# Antibody substitutions against a DUF1292 domain-containing protein

Target, a DUF1292 domain-containing protein from Paenibacillaceae: MNITIRNAQLEQVPEPERGYIGKVELVVEGHAEPYEVTLFTKRGKEWDYSLHFLNEPGKEEEILALETLISEDDDMFDRIIDAVWDFYEANEEQSASE

Starting antibody Fv, numbered sequentially along each chain: VH: QVQLVQSGAEVKKPGASVKVSCKAFGYKFTHNEMHWVRQAPGQGLEWVGWINPPFLDTNYAQKFQGRVTMTRDTSISTAYMELSRLRSDDTAVYYCARARPRYFALDIWGQGTMVTVSS VL: DIQMTQSPSSVSASVGDRVTIACRASESVGNYLNWYQQRPGKAPQLLIYAASRLHSGVPSRFSGSGSGTDFTLTINSLQPEDFATYYCQQDYSDTFTFGGGTKLEIK

The predicted pose of the binder on its target:
């Protein structure tokens, strides 16, 4: 399964809850529609996530296959987490230089 | 290759402080927590604490509260652990170790830094 | 803090043997249990994470099982390089704790 991370954003949850909410846009080669993964963690130990179609509903078979991959392949999930941090760091550097 | 390279061995007197450095290579330093673990001669592993490099969040084992400070310099991908008011039972090898982004197992370890505290 | 108790503290075995090492947590840690190998004079190395997931590059003769409070590391068909000290460690809490270690020696 060939997955491209197209966009990401990360938002820090203010006190007292603290933590991070991320949103990652995924495109899977050969699938009908793109996806969004919403991520939540307090410290990066446990990541709660939800997977849904980005805009238009795609094929149920395809999203179920992607959810299985994300839940079972830790290296793939780590790649999604890394992309969230990459986009966050790029935005922070841009803000600091303004 | 992903690796962690620590500063060299230190010999200190009781009451002094030591600052150990840990430089990260081959991965984005800010994407992972950095942990510190020590091992006294002939003893098991003892967790000291962690730092989360992007946000300066830290957490220390209760035993070290008030004596340990963990810092980092993201511009050179380096983490630091400073231990103050040294005692002879602080003699140990001090390791830095990277935690995975999920399931915080310590997947990459530094070579260790021997800190000897003797009068 | 969550106490981690390993047993046995040492075990003697021969090349080709099957060895089982136990780890018990003082309270449930779910599947947040890791195993490390430490050869003499070396830094520890990750073997198993999330109770049963094999770290990349670790030989398949290593396996982990258990959940909650009781965990097991199993080494099938011991090799000469497997004679080392093994540690369990919980990462359920924000304050990590290690077991006391199990030294695996040549019989």
């Amino acid at each position: 399964m060939n997955i491209t991370i197209r966009n990401a954003q990360l938002e820090q949850v203010p006190e007292p809850e603290r933590g991070y909410i991320g949103k990652v846009e995924l495109v899977v080669e050969g699938h009908a529609e793109p996806y969004e993964v919403t991520l939540f963690t307090k410290r990066g130990k446990e990541w709660d996530y939800s997977l849904h179609f980005l805009n238009e509903p795609g094929k149920e078979e395809e999203i179920l296959a992607l959810e299985t991959l994300i839940s079972e392949d830790d290296d793939m999930f780590d790649r999604i987490i890394d992309a969230v941090w990459d986009f966050y760091e790029a935005n922070e550097e841009q803000s600091a230089s303004e | 290759q992903v690796q962690l390279v620590q500063s060299g061995a230190e010999v200190k007197k009781p009451g002094a402080s030591v600052k150990v450095s840990c430089k990260a290579f081959g991965y984005k330093f800010t994407h992972n927590e950095m942990h510190w673990v020590r091992q006294a001669p002939g003893q098991g592993l003892e967790w000291v604490g962690w730092i989360n490099p992007p946000f300066l969040d830290t957490n220390y084992a209760q035993k070290f509260q008030g004596r340990v400070t963990m810092t980092r310099d993201t511009s050179i991908s380096t983490a630091y652990m400073e231990l103050s008011r040294l005692r002879s039972d602080d003699t140990a090898v001090y390791y830095c170790a990277r935690a995975r982004p999920r399931y915080f197992a310590l997947d990459i370890w530094g070579q260790g830094t021997m800190v000897t505290v003797s009068s | 803090d969550i106490q981690m108790t390993q047993s046995p503290s040492s075990v003697s075995a021969s090349v080709g043997d099957r060895v089982t090492i136990a780890c018990r947590a003082s309270e449930s840690v779910g599947n947040y249990l890791n195993w490390y190998q430490q050869r003499p004079g070396k830094a520890p190395q990750l073997l198993i994470y999330a109770a049963s997931r094999l770290h990349s590059g670790v030989p398949s003769r290593f396996s982990g099982s258990g959940s909650g409070t009781d965990f097991t590391l199993t080494i099938n068909s011991l090799q000469p390089e497997d004679f080392a000290t093994y540690y369990c460690q919980q990462d359920y809490s924000d304050t990590f704790t290690f077991g006391g270690g199990t030294k695996l020696e040549i019989k």

All structures and effects on binding are computed predictions, not measurements.

## Heavy histidine 31 to arginine, light aspartate 91 to serine

Is the effect of these substitutions on interface affinity enhancing, neutral, or detrimental?

Prediction: Detrimental, so the starting antibody remains the parent sequence. Heavy His31, in CDR-H1, hydrogen-bonds to Asp82, Asp86 and Glu89 on a target helix and rests against its Trp85. Light Asp91, in CDR-L3, makes a backbone hydrogen bond to target Lys45. The design cannot be placed reliably. Arginine complements the acidic helix in charge but may fit it poorly.

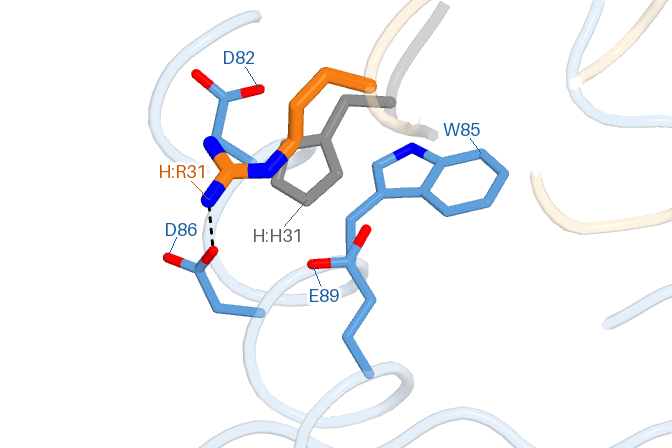
Heavy histidine 31 (gray) to arginine (orange), with target Asp82, Trp85, Asp86 and Glu89 (blue). Here and below, any dashes link polar atoms that lie close in one sampled model; the text goes by what most predictions agree on, which may be fewer bonds.

## Heavy arginine 102 to valine, heavy phenylalanine 104 to tyrosine

Do these substitutions reduce the binder's affinity for the target?

Prediction: Yes, modelled affinity seems to decrease, and neither is kept. In the parent's CDR-H3, heavy Arg102 lies against target Phe77, and heavy Phe104 covers the target loop from Arg43 to Lys45. Valine shortens one side chain and tyrosine adds a hydroxyl to the other, but without a dependable structure the cause stays open.

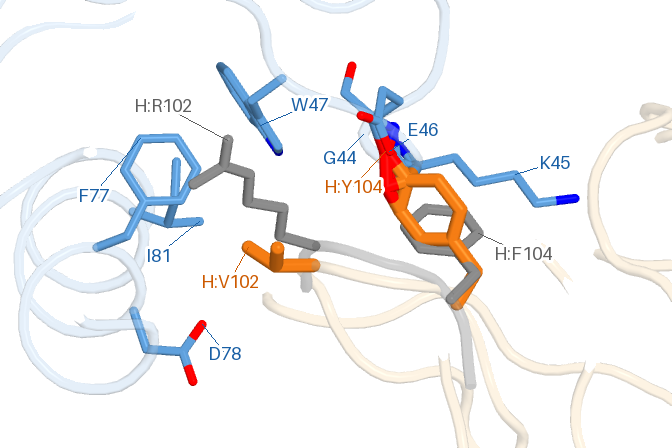
Heavy arginine 102 to valine and phenylalanine 104 to tyrosine, with target Lys45 and Phe77.

## Heavy threonine 30 to serine, light arginine 53 to leucine

Would this design be preferred over the parent sequence for engaging the target?

Prediction: No, the parent is expected to bind better and stays. Heavy Thr30 hydrogen-bonds to target Glu89, and light Arg53, in CDR-L2, forms a salt bridge with target Asp74. The new contacts are uncertain. Serine retains a hydroxyl, whereas leucine cannot pair with an acid, which may contribute to the loss.

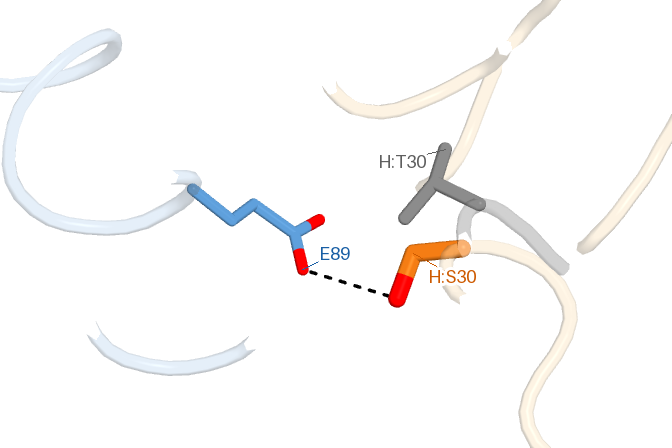
Heavy threonine 30 to serine, with target Glu89.

## Heavy glutamate 33 to proline

How does this design stack up against the parent sequence on binding?

Prediction: Ahead of it, and it becomes the parent. Heavy Glu33, in CDR-H1, forms a salt bridge with target Arg43, while proline only grazes target Gly44. Light Asp94 also loses its bridge to that arginine. In exchange, heavy Arg100 gains a salt bridge with target Asp75, and heavy Arg102 hydrogen-bonds to the backbone of target Ile70. The benefit therefore seems indirect, perhaps from better seating of CDR-H3.

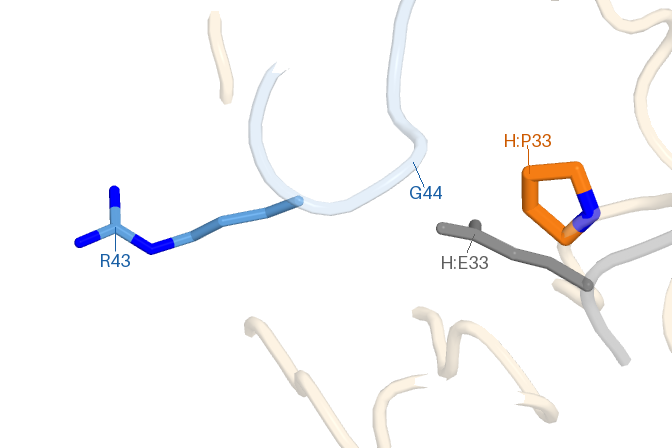
Heavy glutamate 33 to proline, with target Arg43 and Gly44.

## Heavy proline 33 to alanine, heavy arginine 102 to serine

How would you classify this pair's effect on affinity: enhancing, neutral, or detrimental?

Prediction: Roughly neutral, so the parent stays. Heavy Ala33 makes no lasting contact. Heavy Ser102 gives up arginine's bonds to target Ile70 and Asp74, but still touches target Phe77 and adds hydrogen bonds to target Asp78. These may offset what is lost.

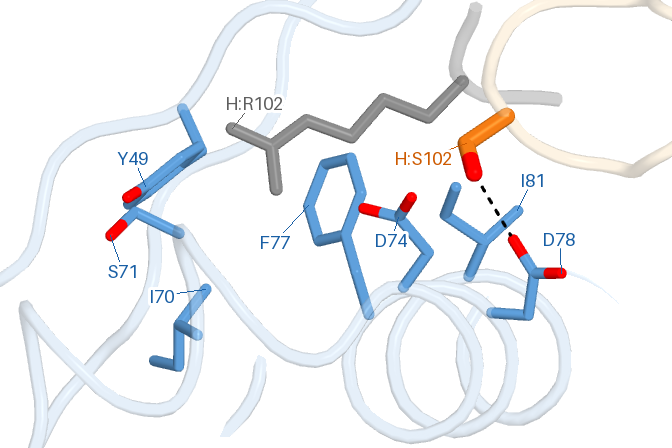
Heavy arginine 102 to serine, with target Ile70, Asp74, Phe77 and Asp78.

## Heavy histidine 31 to lysine, heavy arginine 102 to leucine

Does this pair lower affinity for the target?

Prediction: Yes, computed affinity falls sharply, and both are dropped. No trustworthy arrangement emerges. Lysine lacks the ring that heavy His31 sets against target Trp85, and leucine cannot reproduce the salt bridge from heavy Arg102 to target Asp74. Either loss, or both, could be responsible.

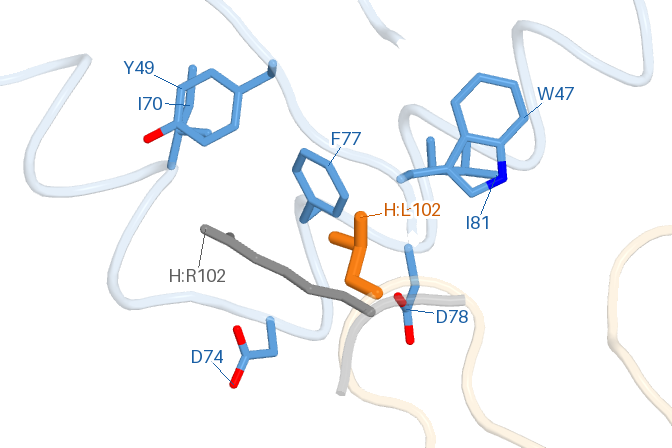
Heavy arginine 102 to leucine, laid onto the parent's pose, with target Ile70, Asp74 and Phe77.

## Heavy proline 54 to histidine, light aspartate 91 to serine

Would this design be favored over the parent sequence for engaging the target?

Prediction: Yes, it is predicted to bind better, and both substitutions carry forward. In CDR-H2, heavy Pro54 touches only target Trp85, whereas histidine also reaches target Tyr88. Heavy Tyr103 loses contact with target Asp74. Light position 91 has no persistent contact before or after, so the wider aromatic packing is a plausible explanation, though it is not tested alone.

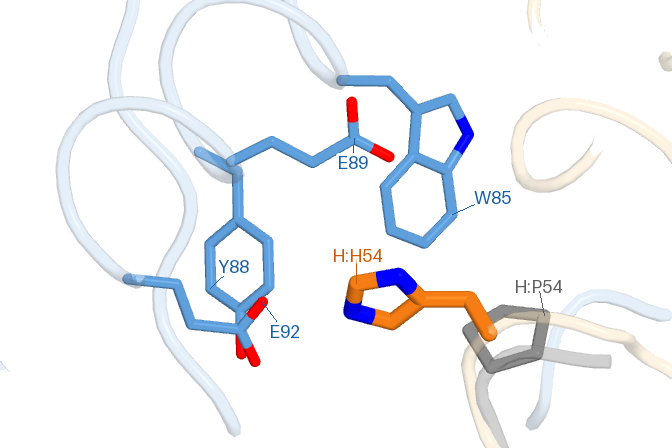
Heavy proline 54 to histidine, with target Trp85 and Tyr88.

## Heavy histidine 31 to isoleucine, light tyrosine 92 to glutamate

How does this design compare with the parent sequence on binding?

Prediction: Far behind it, so the parent stands. The design's placement is unresolved, but isoleucine cannot supply the side-chain hydrogen bonds from heavy His31 to target Asp82 and Glu89. Light Tyr92 only brushes target Lys45, although adding a negative charge against this acidic target could also hurt.

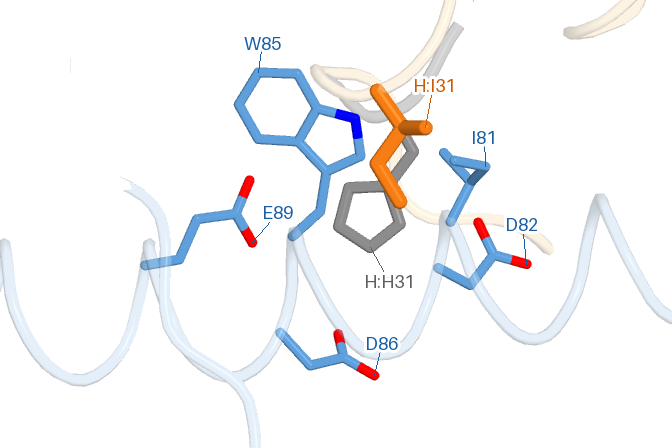
Heavy histidine 31 to isoleucine, laid onto the parent's pose, with target Asp82, Trp85 and Glu89.

## Heavy threonine 30 to phenylalanine, heavy aspartate 57 to lysine

Are these substitutions enhancing, neutral, or detrimental for interface affinity?

Prediction: Detrimental, and neither is kept. Heavy Phe30 loses threonine's hydrogen bond to target Glu89 and only skims the helix. Heavy Lys57, in CDR-H2, replaces a salt bridge to target Arg43 with a faint contact between like charges. New hydrogen bonds elsewhere, to target Tyr20 and Ser71, apparently do not compensate.

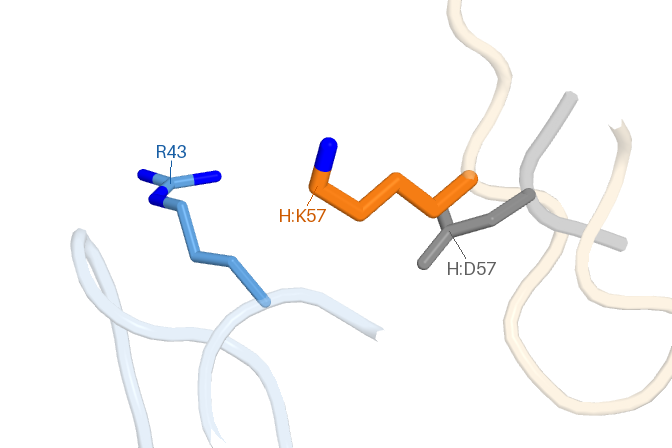
Heavy aspartate 57 to lysine, with target Arg43.

## Heavy aspartate 57 to tryptophan, heavy arginine 102 to phenylalanine

Do these substitutions weaken the binder's affinity?

Prediction: Yes, modelled affinity drops greatly, and the parent is retained. Heavy Asp57 and Arg102 form salt bridges with target Arg43 and Asp74, respectively. Uncharged aromatic rings can make neither bridge, which may explain why no credible complex is found.

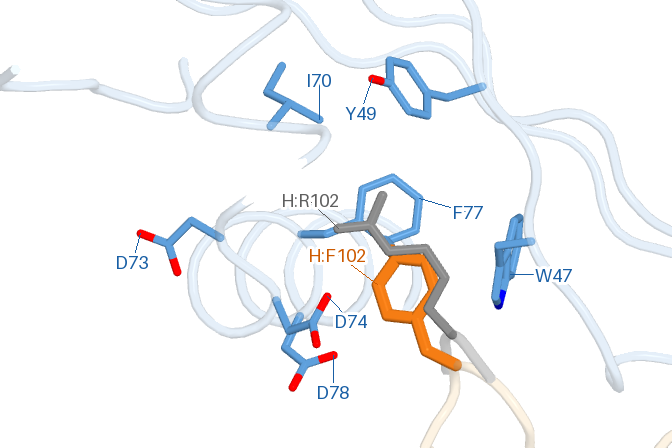
Heavy arginine 102 to phenylalanine, with target Ile70, Asp74 and Phe77.

## Heavy asparagine 52 to aspartate, heavy arginine 100 to glutamine

Would this design be chosen over the parent sequence for engaging the target?

Prediction: No, the parent is expected to bind better and remains. Heavy Asn52 hydrogen-bonds to the backbone of target Arg43. Heavy Arg100 bonds to the backbone of target Asp74 and forms salt bridges with target Asp75 and Asp78. Neither replacement holds a contact, plausibly because aspartate lacks asparagine's hydrogen-bond donor and glutamine lacks arginine's charge.

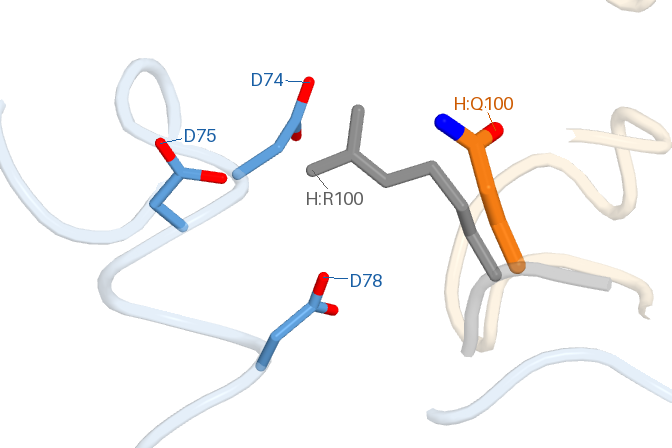
Heavy arginine 100 to glutamine, with target Asp74, Asp75 and Asp78.

## Heavy histidine 54 to tyrosine, light tyrosine 32 to tryptophan

Where does this design stand against the parent sequence on binding?

Prediction: Behind it, and it is set aside. Heavy Tyr54 keeps histidine's contacts with target Trp85 and Tyr88 and adds target Glu89. Light Trp32, in CDR-L1, still touches target Glu46 but loses tyrosine's hydrogen bond, while heavy Asp57 loses its bridge to target Arg43. These polar losses may outweigh the added packing.

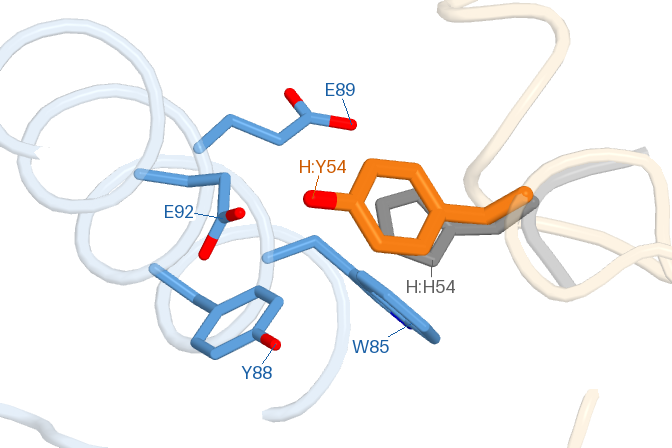
Heavy histidine 54 to tyrosine, with target Trp85, Tyr88 and Glu89.

## Heavy phenylalanine 55 to methionine, heavy arginine 102 to histidine

Is this pair's effect on affinity enhancing, neutral, or detrimental?

Prediction: Detrimental, leaving the parent unchanged. Heavy Met55 retains phenylalanine's contacts with target Tyr20 and Arg43 but loses target Gly44 and Trp85. Heavy His102 hydrogen-bonds to target Asp74 in place of a salt bridge and no longer bonds to target Ile70. Light Tyr32 also lets go of target Glu46, so the cost may be spread across several sites.

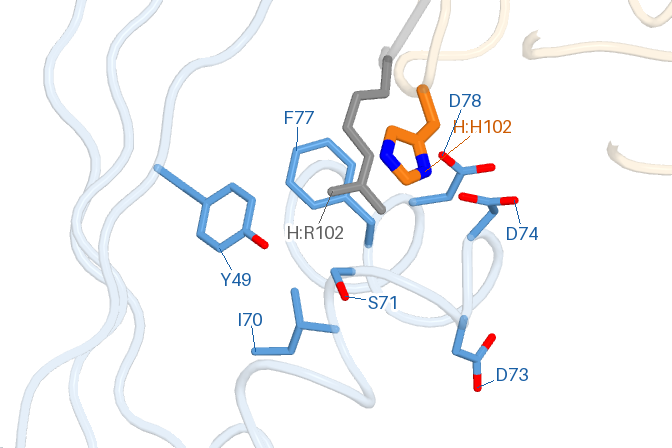
Heavy arginine 102 to histidine, with target Ile70, Asp74 and Phe77.

## Heavy histidine 54 to tyrosine, heavy phenylalanine 55 to tryptophan

Does this pair reduce affinity for the target?

Prediction: No, computed affinity seems steady, and the parent stays. The antibody docks differently, however. Both positions leave target Trp85: heavy Tyr54 meets target Gln12 and Pro14, while heavy Trp55 lies against target Gln12 and Arg18 through Tyr20 and hydrogen-bonds to the backbone of target Val13. The larger rings appear to trade one patch for another.

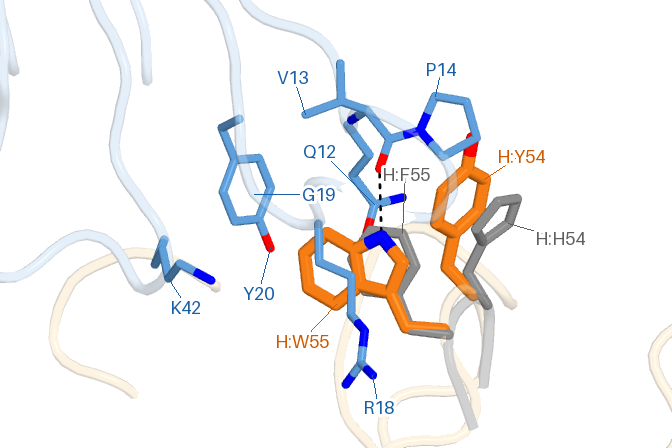
Heavy histidine 54 to tyrosine and phenylalanine 55 to tryptophan, with the parent laid onto the new pose beside target Gln12, Pro14 and Tyr20.

## Heavy aspartate 57 to asparagine

Would this design be preferred over the parent sequence for binding?

Prediction: No, neither is expected to bind better, so aspartate stays. Heavy Asn57 exchanges the salt bridge with target Arg43 for a hydrogen bond to its backbone. Heavy Trp50 gains contact with target Lys45, and light Arg53 with target Asp74. This single substitution suggests the charge is dispensable when a similarly sized polar group replaces it.

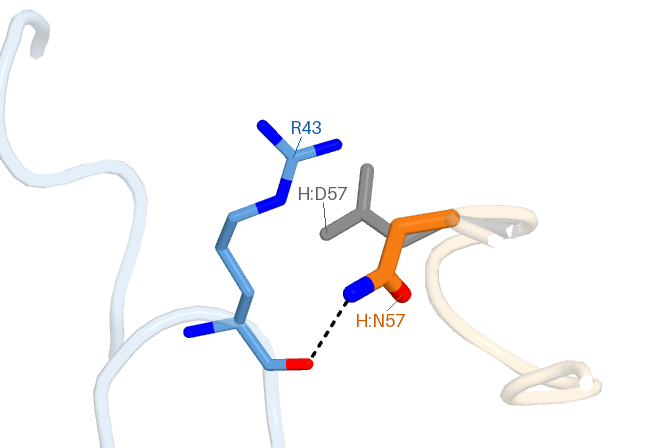
Heavy aspartate 57 to asparagine, with target Arg43.

## Heavy arginine 100 to histidine, light arginine 53 to tryptophan

How does this design measure up to the parent sequence on binding?

Prediction: Far behind it, and both arginines stay. In the parent, heavy Arg100 pairs with target Asp75 and Asp78, while light Arg53 pairs with target Asp74 and bonds to the backbone of target Ser71. The design has no reliable docking, perhaps because two positive charges facing this acidic cluster are removed together.

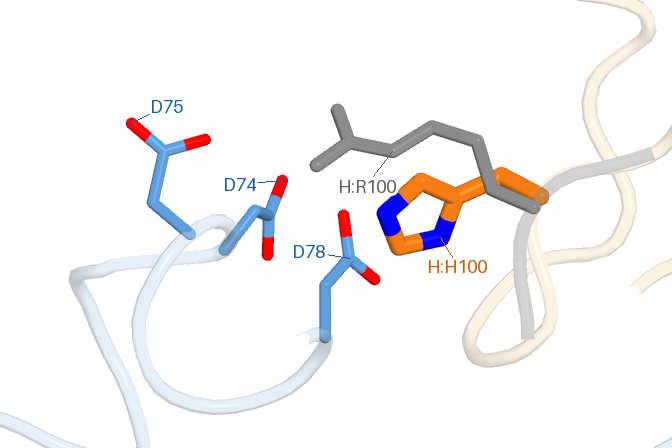
Heavy arginine 100 to histidine, with target Asp74, Asp75 and Asp78.

## Heavy proline 101 to methionine, heavy phenylalanine 104 to glycine

How would you classify these substitutions for affinity: enhancing, neutral, or detrimental?

Prediction: Strongly enhancing, and both are kept. Heavy Met101 preserves proline's packing against target Asp78 and Ile81, adds target Trp47 and Phe77, and makes backbone hydrogen bonds to target Trp47 and Asp78. Unlike proline, methionine offers a backbone NH and a long, flexible side chain.

Heavy Gly104 gives up phenylalanine's packing against target Lys45 and Glu46, while heavy Pro33 and Trp50 now meet that lysine. Removing the ring may let the target loop settle closer, but the two substitutions' contributions cannot be separated.

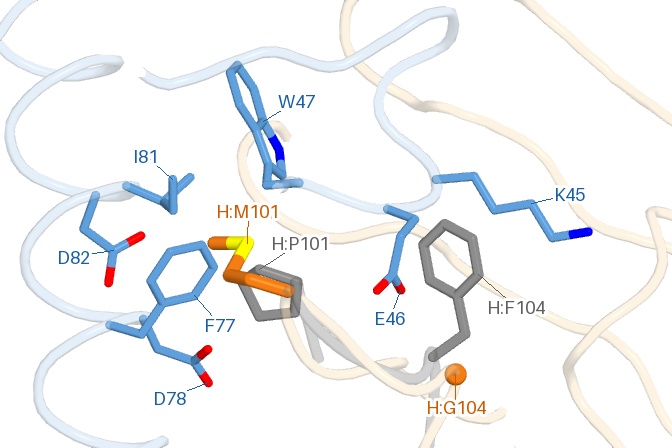
Heavy proline 101 to methionine and phenylalanine 104 to glycine, with target Lys45, Glu46, Trp47, Phe77 and Ile81.

## What the target wants from a binder

The best design overall carries heavy glutamate 33 to proline, proline 54 to histidine, proline 101 to methionine and phenylalanine 104 to glycine, plus light aspartate 91 to serine. It is predicted to bind far better than the start, with a confidently modelled interface.

Its sequence: VH: QVQLVQSGAEVKKPGASVKVSCKAFGYKFTHNPMHWVRQAPGQGLEWVGWINPHFLDTNYAQKFQGRVTMTRDTSISTAYMELSRLRSDDTAVYYCARARMRYGALDIWGQGTMVTVSS VL: DIQMTQSPSSVSASVGDRVTIACRASESVGNYLNWYQQRPGKAPQLLIYAASRLHSGVPSRFSGSGSGTDFTLTINSLQPEDFATYYCQQSYSDTFTFGGGTKLEIK

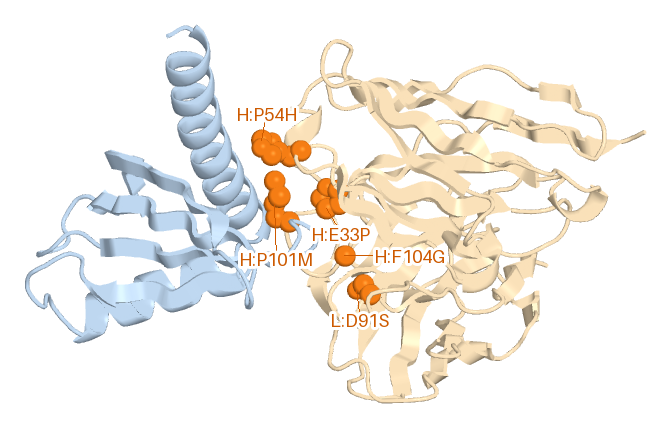
The final complex, with the target pale blue, the binder pale orange and the substituted side chains as orange spheres.

The predictions favor arginines at heavy 100, heavy 102 and light 53, facing target Asp74, Asp75 and Asp78, although a design with hydrogen-bonding serine at heavy 102 holds level. Farther along the helix, they favor heavy Thr30 and His31 as hydrogen-bond partners, with the rings of heavy His54 and Phe55 around target Trp85.

Near target Trp47, Phe77 and Ile81, they favor a flexible hydrophobic residue at heavy 101 together with glycine at heavy 104. The target loop from Arg43 to Glu46 is best matched by proline rather than glutamate at heavy 33, aspartate or asparagine at heavy 57, and the hydrogen bonds of heavy Asn52 and light Tyr32.

The predictions argue against replacing heavy His31, swapping the interface arginines for hydrophobic residues, or putting a positive or bulky side chain at heavy 57. These cautions come from paired substitutions, so each position's share remains an inference.